Client: My target is a DUF559 domain-containing protein from Alphaproteobacteria: MPARVEKSKTAFARSLRRRMTTAEEMLWRALRGKKFANLKFRRQVPIGRFVVDFLCVERRFVVELDGAPHEALEQQDHDALRDAYLRERGYRILRLKNDVVIGGGDIALDMIREAIMQGE

My starting nanobody, numbered sequentially along the chain, is: QVQLVESGGGLVQAGGSLRLSCAASGFTVSSYSMGWYRQAPGKQRELVAAILPSGKTYYADFVKGRFTISRGNAKNTVYLQMNSLSVEDTAVYYCATLGTIVPSDRDRGYWGQGTQVTVSS

Modelled complex:
């Protein structure tokens, strides 16, 4: 017999998307226009069947923002598939907690800088 | 298996000091950006301090110079020295990684179980 899987509630899902959008917009404002280390970043970049949050093409370096805990199990499985797909194709990935972007000031930028330099 | 275990919490009078420790296993703390978070009852978890692999440190504005994050590489441990404590510092304090490079299978990062800090007036 088929089992019905309930979808996330609309209000809860909307709240999660709003927090993700806030963190994405804050980080994008710091990365765009080569303001960060004179490197060009793009946002919402398709790579195969996945869309990555931020990509530095020059360094094949992906930055992904981490979502809310209650979608974590399904999101963790999707992220593992995405990470494996990207890694197999030579991308390096830094996954950041949203709290670091929203509440951390320059911490996220310095984490990105140090991660990119480790891969030289 | 990665594990973070906090210790050093307890009851202390306002104006007092505590030193929190976060013992890590399964990874080298100096290779990761590490942080201390806190959560008081009914409040959202908030970042207190961070230390990056380079050793660069960051503090939330409410710290106001009272806390110091550090690490002891020989013991693979991250510390939070907390001085001049006030009742507003009462919370559960957590050690965590701030992010990961190259994916873990299921984790988006690692958290400890927390250590209670209670500051009495």
């Amino acid at each position: 017999m088929p089992a019905r899987v309930e979808k996330s509630k609309t209000a809860f899902a909307r709240s999660l998307r709003r927090r993700m959008t806030t963190a994405e917009e804050m980080l994008w404002r710091a990365l765009r226009g080569k303001k960060f280390a004179n490197l060009k970043f793009r946002r919402q970049v398709p790579i195969g069947r996945f869309v990555v949050d931020f990509l530095c093409v020059e360094r094949r370096f992906v930055v992904e923002l981490d979502g809310a805990p209650h979608e974590a199990l399904e999101q963790q499985d999707h992220d593992a598939l995405r990470d494996a797909y990207l890694r197999e194709r030579g991308y390096r990935i830094l996954r950041l907690k949203n709290d670091v972007v929203i509440g951390g000031g320059d911490i996220a930028l310095d984490m990105i800088r140090e991660a990119i330099m480790q891969g030289e | 298996q990665v594990q973070l275990v906090e210790s050093g919490g307890g009851l202390v009078q306002a104006g007092g000091s505590l030193r929190l420790s976060c013992a890590a296993s399964g990874f080298t703390v100096s290779s990761y950006s590490m942080g201390w978070y806190r959560q008081a009852p009914g409040k959202q978890r908030e970042l207190v301090a961070a230390i990056l692999p380079s050793g660069k440190t960051y503090y939330a504005d409410f710290v106001k110079g009272r806390f110091t994050i550090s690490r002891g590489n020989a013991k693979n441990t991250v510390y939070l020295q907390m001085n001049s404590l006030s009742v507003e510092d009462t919370a559960v304090y957590y050690c965590a990684t701030l992010g990961t490079i190259v994916p873990s299978d299921r984790d988006r990062g690692y958290w400890g179980q927390g250590t209670q800090v209670t500051v009495s007036s």

Consultant: The structures and binding effects here are model predictions, so experiments might show something different.

Client: Does Y58L with P103D compromise binding relative to the starting design?

Consultant: Yes, the pair is predicted to compromise it. In the binder's CDR2, Y58 rests against target I107 and D110 and hydrogen bonds to D110. Leucine keeps both neighbors but has no hydroxyl to make that bond. In CDR3, proline and aspartate at 103 both only graze the target. Some packing appears elsewhere, while binder L52 loses touch with target M111. The missing bond may contribute, but the two substitutions cannot be separated. The starting design stays.

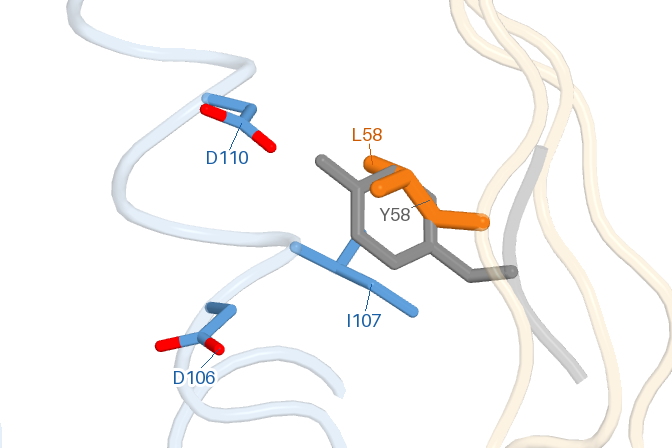
Y58L is shown beside target I107 and D110, with the old side chain gray, the new one orange and target residues blue. Each close-up shows one of several predicted models, with close polar atoms joined by dashes; the text follows the consensus of the predictions, so the two can differ.

Client: I'm curious whether P53R leaves the target bound more firmly than the starting design does.

Consultant: No, less firmly, according to the prediction. P53 in CDR2 only brushes target E114 and Q118. Arginine forms a hydrogen bond to Q118, but the backbone of neighboring binder S54 loses its bond to target E114. Proline's rigid ring may hold the loop in the shape that bond needs, so P53 is kept.

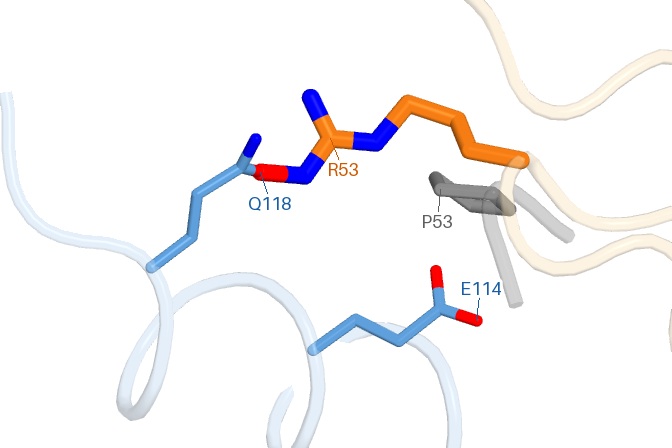
P53R is shown with target E114 and Q118.

Client: Does L52W with R106M confer improved recognition of the target?

Consultant: No, predicted recognition worsens greatly. L52 in CDR2 nestles against D110, M111 and E114 on a target helix, while R106 in CDR3 has no consistent partner. The variant cannot be placed reliably on the target, so there are no new contacts to interpret. Tryptophan may be too bulky for the leucine's space, though R106M could also matter. Neither is kept.

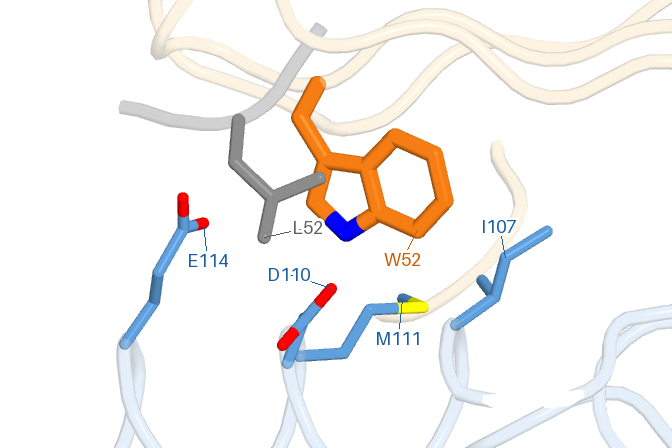
L52W is shown with target I107, D110, M111 and E114.

Client: Can you tell me whether S54K with P103H damages the interface?

Consultant: No, predicted binding holds at about the same level. Lysine at CDR2 position 54 keeps the backbone hydrogen bond to target E114, but trades serine's side-chain bond for simple packing. In CDR3, H103 gains a bond from its backbone to target R87. Elsewhere, binder I101 meets target L94, and binder R108 loses its salt bridge to target D79. The gains and losses may cancel, and the starting design remains the best so far.

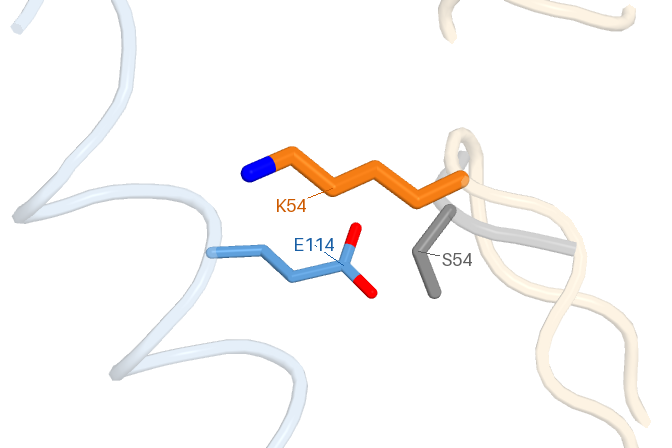
S54K is shown next to target E114.

Client: Is the variant with L52F and I101L worth synthesizing if my goal is tighter binding?

Consultant: No, it is predicted to bind far worse. Binder L52 normally lies against the target helix, and I101 in CDR3 touches target A115. With both replaced, no dependable binding arrangement emerges. A second aromatic residue at 52 accompanying a large loss suggests limited room there, but I101L could also be responsible. Both are dropped.

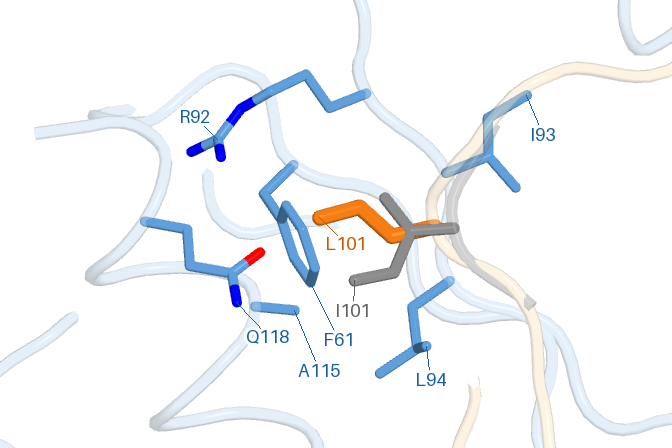
I101L is shown among target F61, I93, L94 and A115.

Client: Does Y58W with T100V compromise recognition of the target?

Consultant: No, predicted recognition improves. Tryptophan at CDR2 position 58 gives up tyrosine's bond to target D110 but stays on I107, spreads over target G103 and G104, and hydrogen bonds to the G104 backbone. Glycines leave the main chain exposed, which can suit a flat ring with an NH donor. Binder L52 also gains contact with target I107.

In CDR3, valine keeps threonine's backbone pairing with target R95, and its branched shape generally suits a strand. The visible changes center on W58, but either substitution could supply the benefit. Both carry forward into the best design so far.

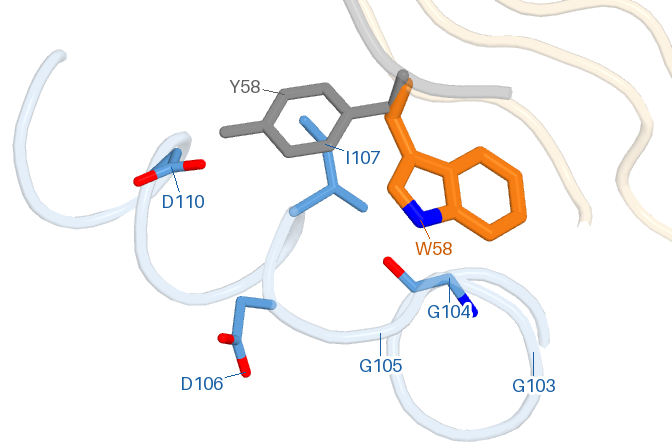
Y58W is shown with target G103, G104, I107 and D110.

Client: Does S33M with L98R compromise binding relative to the best design so far?

Consultant: Yes, it severely compromises predicted binding. S33 in CDR1 touches target M111. L98 in CDR3 pairs its backbone with target K97 and sets its side chain against target V100 and M111. The variant has no trustworthy bound structure, so I can only infer that arginine's charge is unwelcome on this nonpolar patch, that methionine crowds it, or both. Neither is kept.

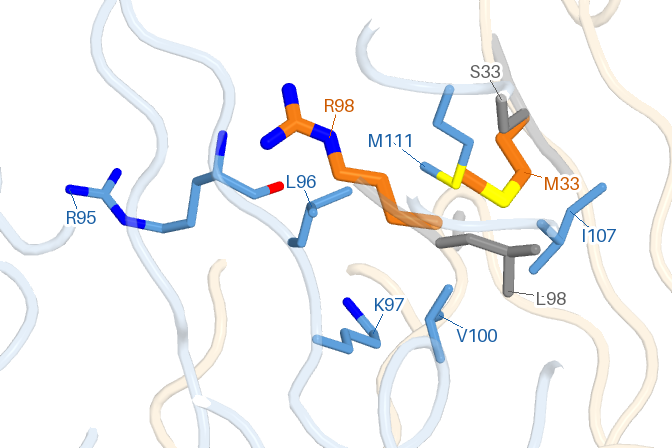
L98R and S33M are laid onto the earlier design's pose, near target K97, V100, I107 and M111.

Client: I'd appreciate your insight on whether G109M leaves the target bound more firmly.

Consultant: Yes, more firmly in the prediction. G109 in CDR3 has no side chain and only skims target K97. Methionine reaches across target D66, R95, L96 and K97, all in strands. Its flexible, nonpolar chain probably fills vacant space along the carbon portions of those residues. As the only substitution, G109M earns the credit and joins the best design so far.

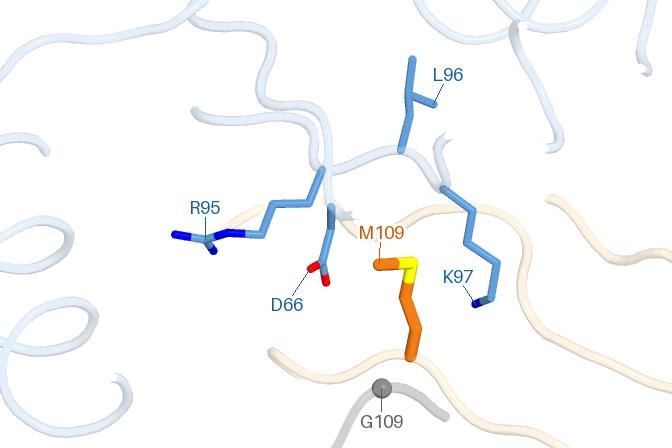
G109M is shown with target D66, R95, L96 and K97.

Client: Does A50Y confer improved recognition of the target?

Consultant: No, modelled recognition worsens sharply. A50 in CDR2 hardly reaches target I107. Tyrosine makes fuller contact with it, but binder L52 loses its own contact with I107, and binder framework residue Y37 loses both its packing and its hydrogen bond with target D99. The large ring may act as a wedge, gaining one contact at its neighbors' expense. A50 stays.

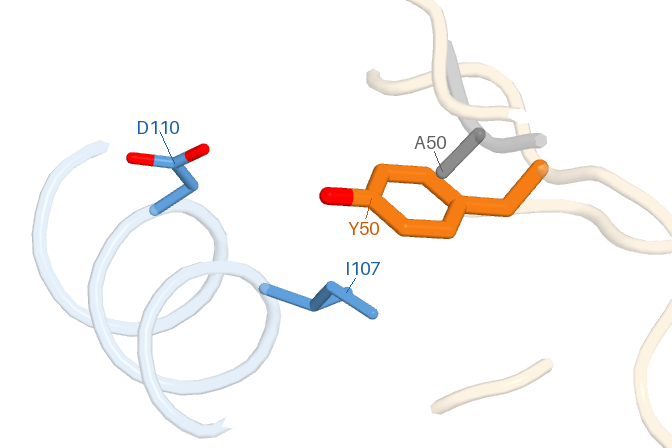
A50Y is shown beside target I107 and D110.

Client: Would you be able to tell me whether K56W with I101L damages the interface?

Consultant: Yes, binding is expected to suffer badly. K56 in CDR2 forms a salt bridge with target D110. Tryptophan lies against target I107 and D110 but cannot pair with the charge, and binder S54 loses its backbone bond to target E114. In CDR3, L101 keeps target A115 and adds F61 and L94. Losing the polar bonds plausibly outweighs the added packing, although I101L has now appeared in two much poorer variants and may itself be harmful. Neither carries forward.

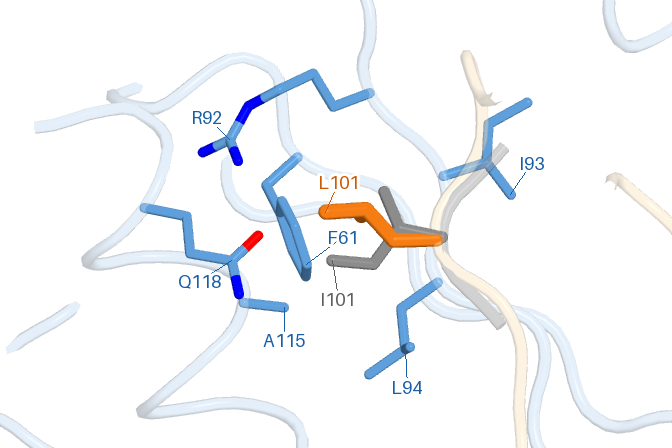
I101L is shown with target F61, L94, A115 and Q118.

Client: Is the variant with L52K and M109W worth synthesizing for tighter binding?

Consultant: No, its computed binding is far worse. Lysine at CDR2 position 52 gains salt bridges to target D110 and E114, but abandons leucine's nonpolar contacts with I107 and M111. Tryptophan at CDR3 position 109 still covers target R95 to K97 and hydrogen bonds to D66. Binder Q44 gains a bond to target R19, while binder S54 and Y37 lose theirs to target E114 and D99, respectively. Salt bridges may be a poor exchange for leucine's fit, though W109 may share the blame. Both substitutions are left behind.

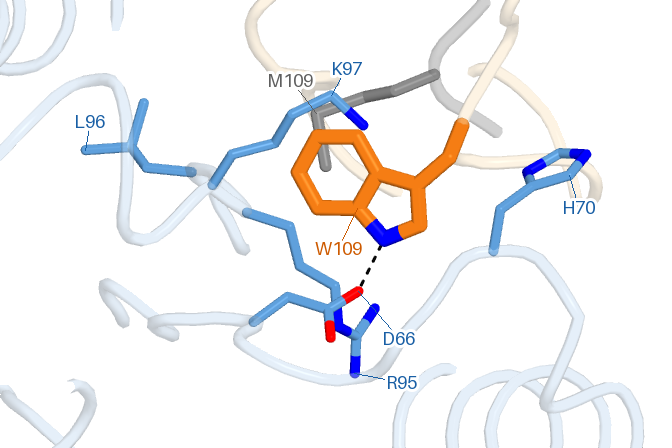
M109W is shown with target D66, H70, R95, L96 and K97.

Client: Does L98Q compromise recognition of the target?

Consultant: Yes, predicted recognition is heavily compromised. Glutamine keeps this CDR3 position's backbone bond to target K97 and still touches target V100 and M111. Only the bond from binder Y37 to target D99 disappears, so the contacts hardly explain so large a drop. A likely cause is that a polar amide gives up water to sit against nonpolar side chains that offer little in return. L98 stays.

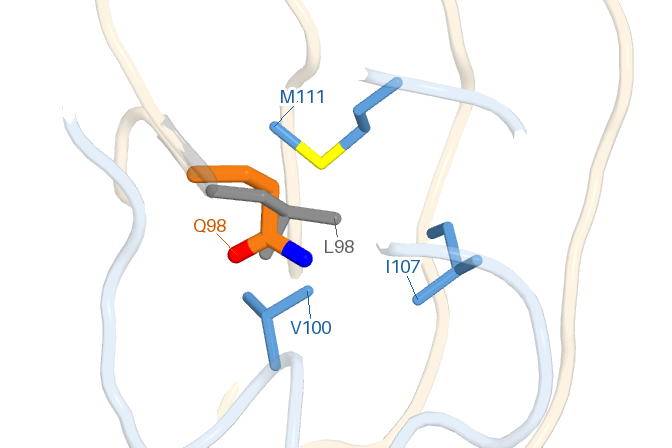
L98Q is shown against target V100, I107 and M111.

Client: Does V102I with P103R compromise binding relative to the best design so far?

Consultant: No, it's a predicted improvement. In CDR3, I102 retains valine's backbone pairing with target I93 and its packing against D83 and I93, though not R95. R103 hydrogen bonds to target R87, which proline only grazed. That bond uses the binder's backbone, as it did with histidine, so it may reflect a change in loop shape more than arginine's charge. Binder L47 also gains target V100, while binder L98 loses target M111. Neither substitution can be credited alone, and both carry forward.

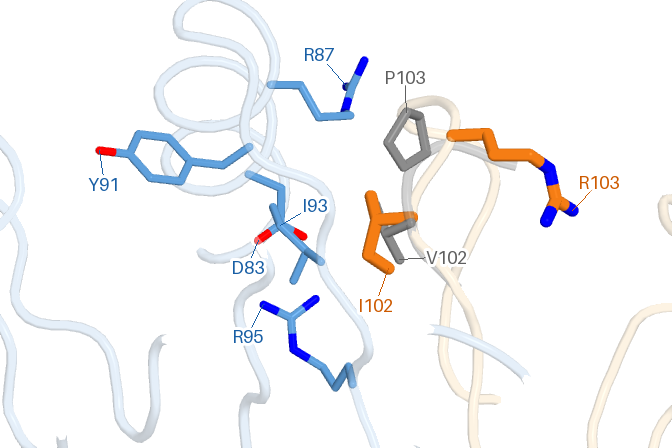
V102I and P103R are shown with target D83, R87, I93 and R95.

Client: I'm curious whether the binder substitutions V100I and D105E leave the target bound more firmly.

Consultant: No, about as firmly, the prediction suggests. Both sit in CDR3. Isoleucine at 100 makes the same backbone bond to target R95 as valine and threonine, suggesting that the main chain does the work among these similarly branched residues. D105 only brushes target R87, and the longer glutamate reaches target A84 with no evident net benefit. The best design so far is unchanged.

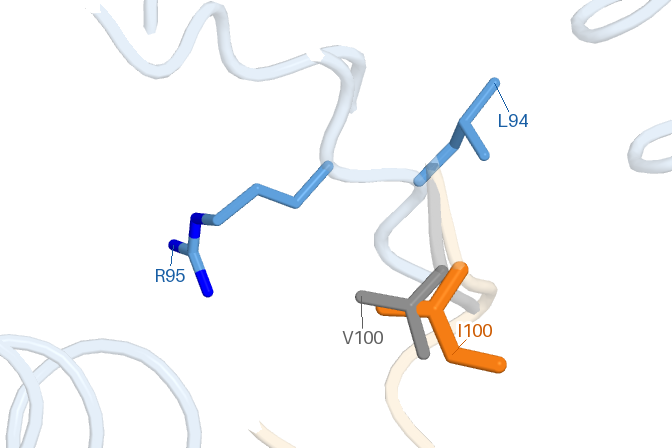
Binder V100I is shown alongside target L94 and R95.

Client: Does L98F with D105E confer improved recognition of the target?

Consultant: No, predicted recognition is essentially unaffected. Phenylalanine at CDR3 position 98 keeps the backbone bond to target K97 and the contact with target V100, and regains M111. Binder L47 picks up target G103, while binder E105 has no stable partner this time. Set beside glutamine and arginine, phenylalanine suggests that nonpolar character matters more at 98 than exact shape. Neither substitution is adopted.

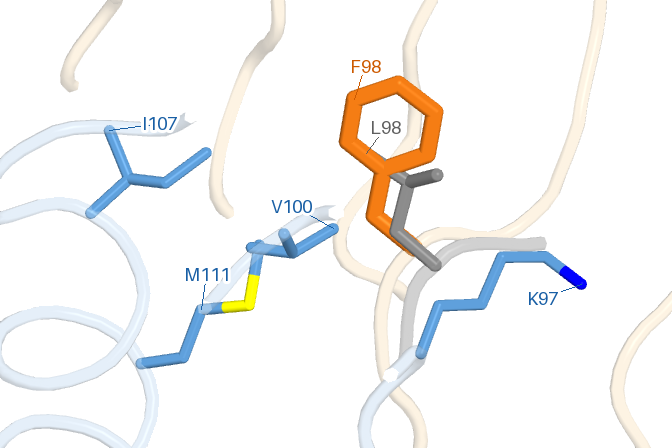
L98F is shown with target K97, V100, I107 and M111.

Client: Which design is best overall?

Consultant: The one carrying Y58W, T100V, V102I, P103R and G109M. It is predicted to bind far better than the start, with a confidently modelled interface. Its sequence is: QVQLVESGGGLVQAGGSLRLSCAASGFTVSSYSMGWYRQAPGKQRELVAAILPSGKTWYADFVKGRFTISRGNAKNTVYLQMNSLSVEDTAVYYCATLGVIIRSDRDRMYWGQGTQVTVSS

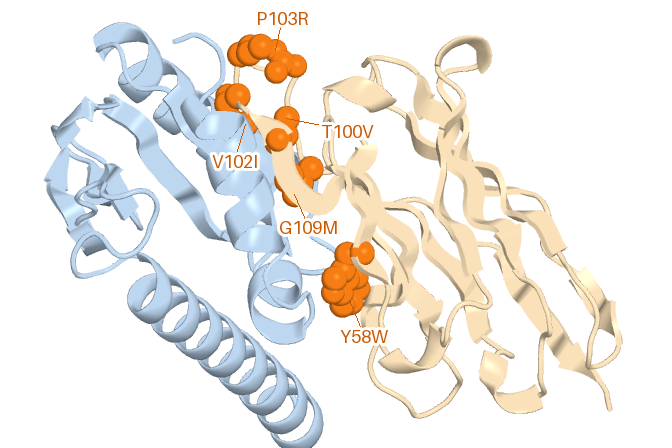
The whole final complex is shown with the target pale blue, the binder pale orange and side chains that differ from the start as orange spheres.

Client: What does this target want from a binder?

Consultant: The predictions favor a CDR3 that runs along the target strand, with binder positions 98, 100 and 102 bonding backbone to backbone with target K97, R95 and I93. They favor leucine or phenylalanine at 98, accept valine or isoleucine at 100, and prefer methionine to glycine at 109, the one gain traced to a single substitution. Binder I102 and R103 are supported as a pair.

In CDR2, they favor a small residue at 50, proline at 53 and apparently leucine at 52, against target I107 and M111. Binder S54 and K56 supply polar partners for target E114 and D110. Binder W58, supported together with T100V, covers the target's glycine loop, and framework Y37 bonds to target D99.

They argue against polar side chains at binder 98 and bulk at 50. Less certainly, since these came in pairs, they disfavor aromatic or charged residues at 52, leucine at 58 or 101, and loss of the charge at 56. Added contacts alone are a poor guide, because several variants gain some while losing established hydrogen bonds and are predicted to bind worse.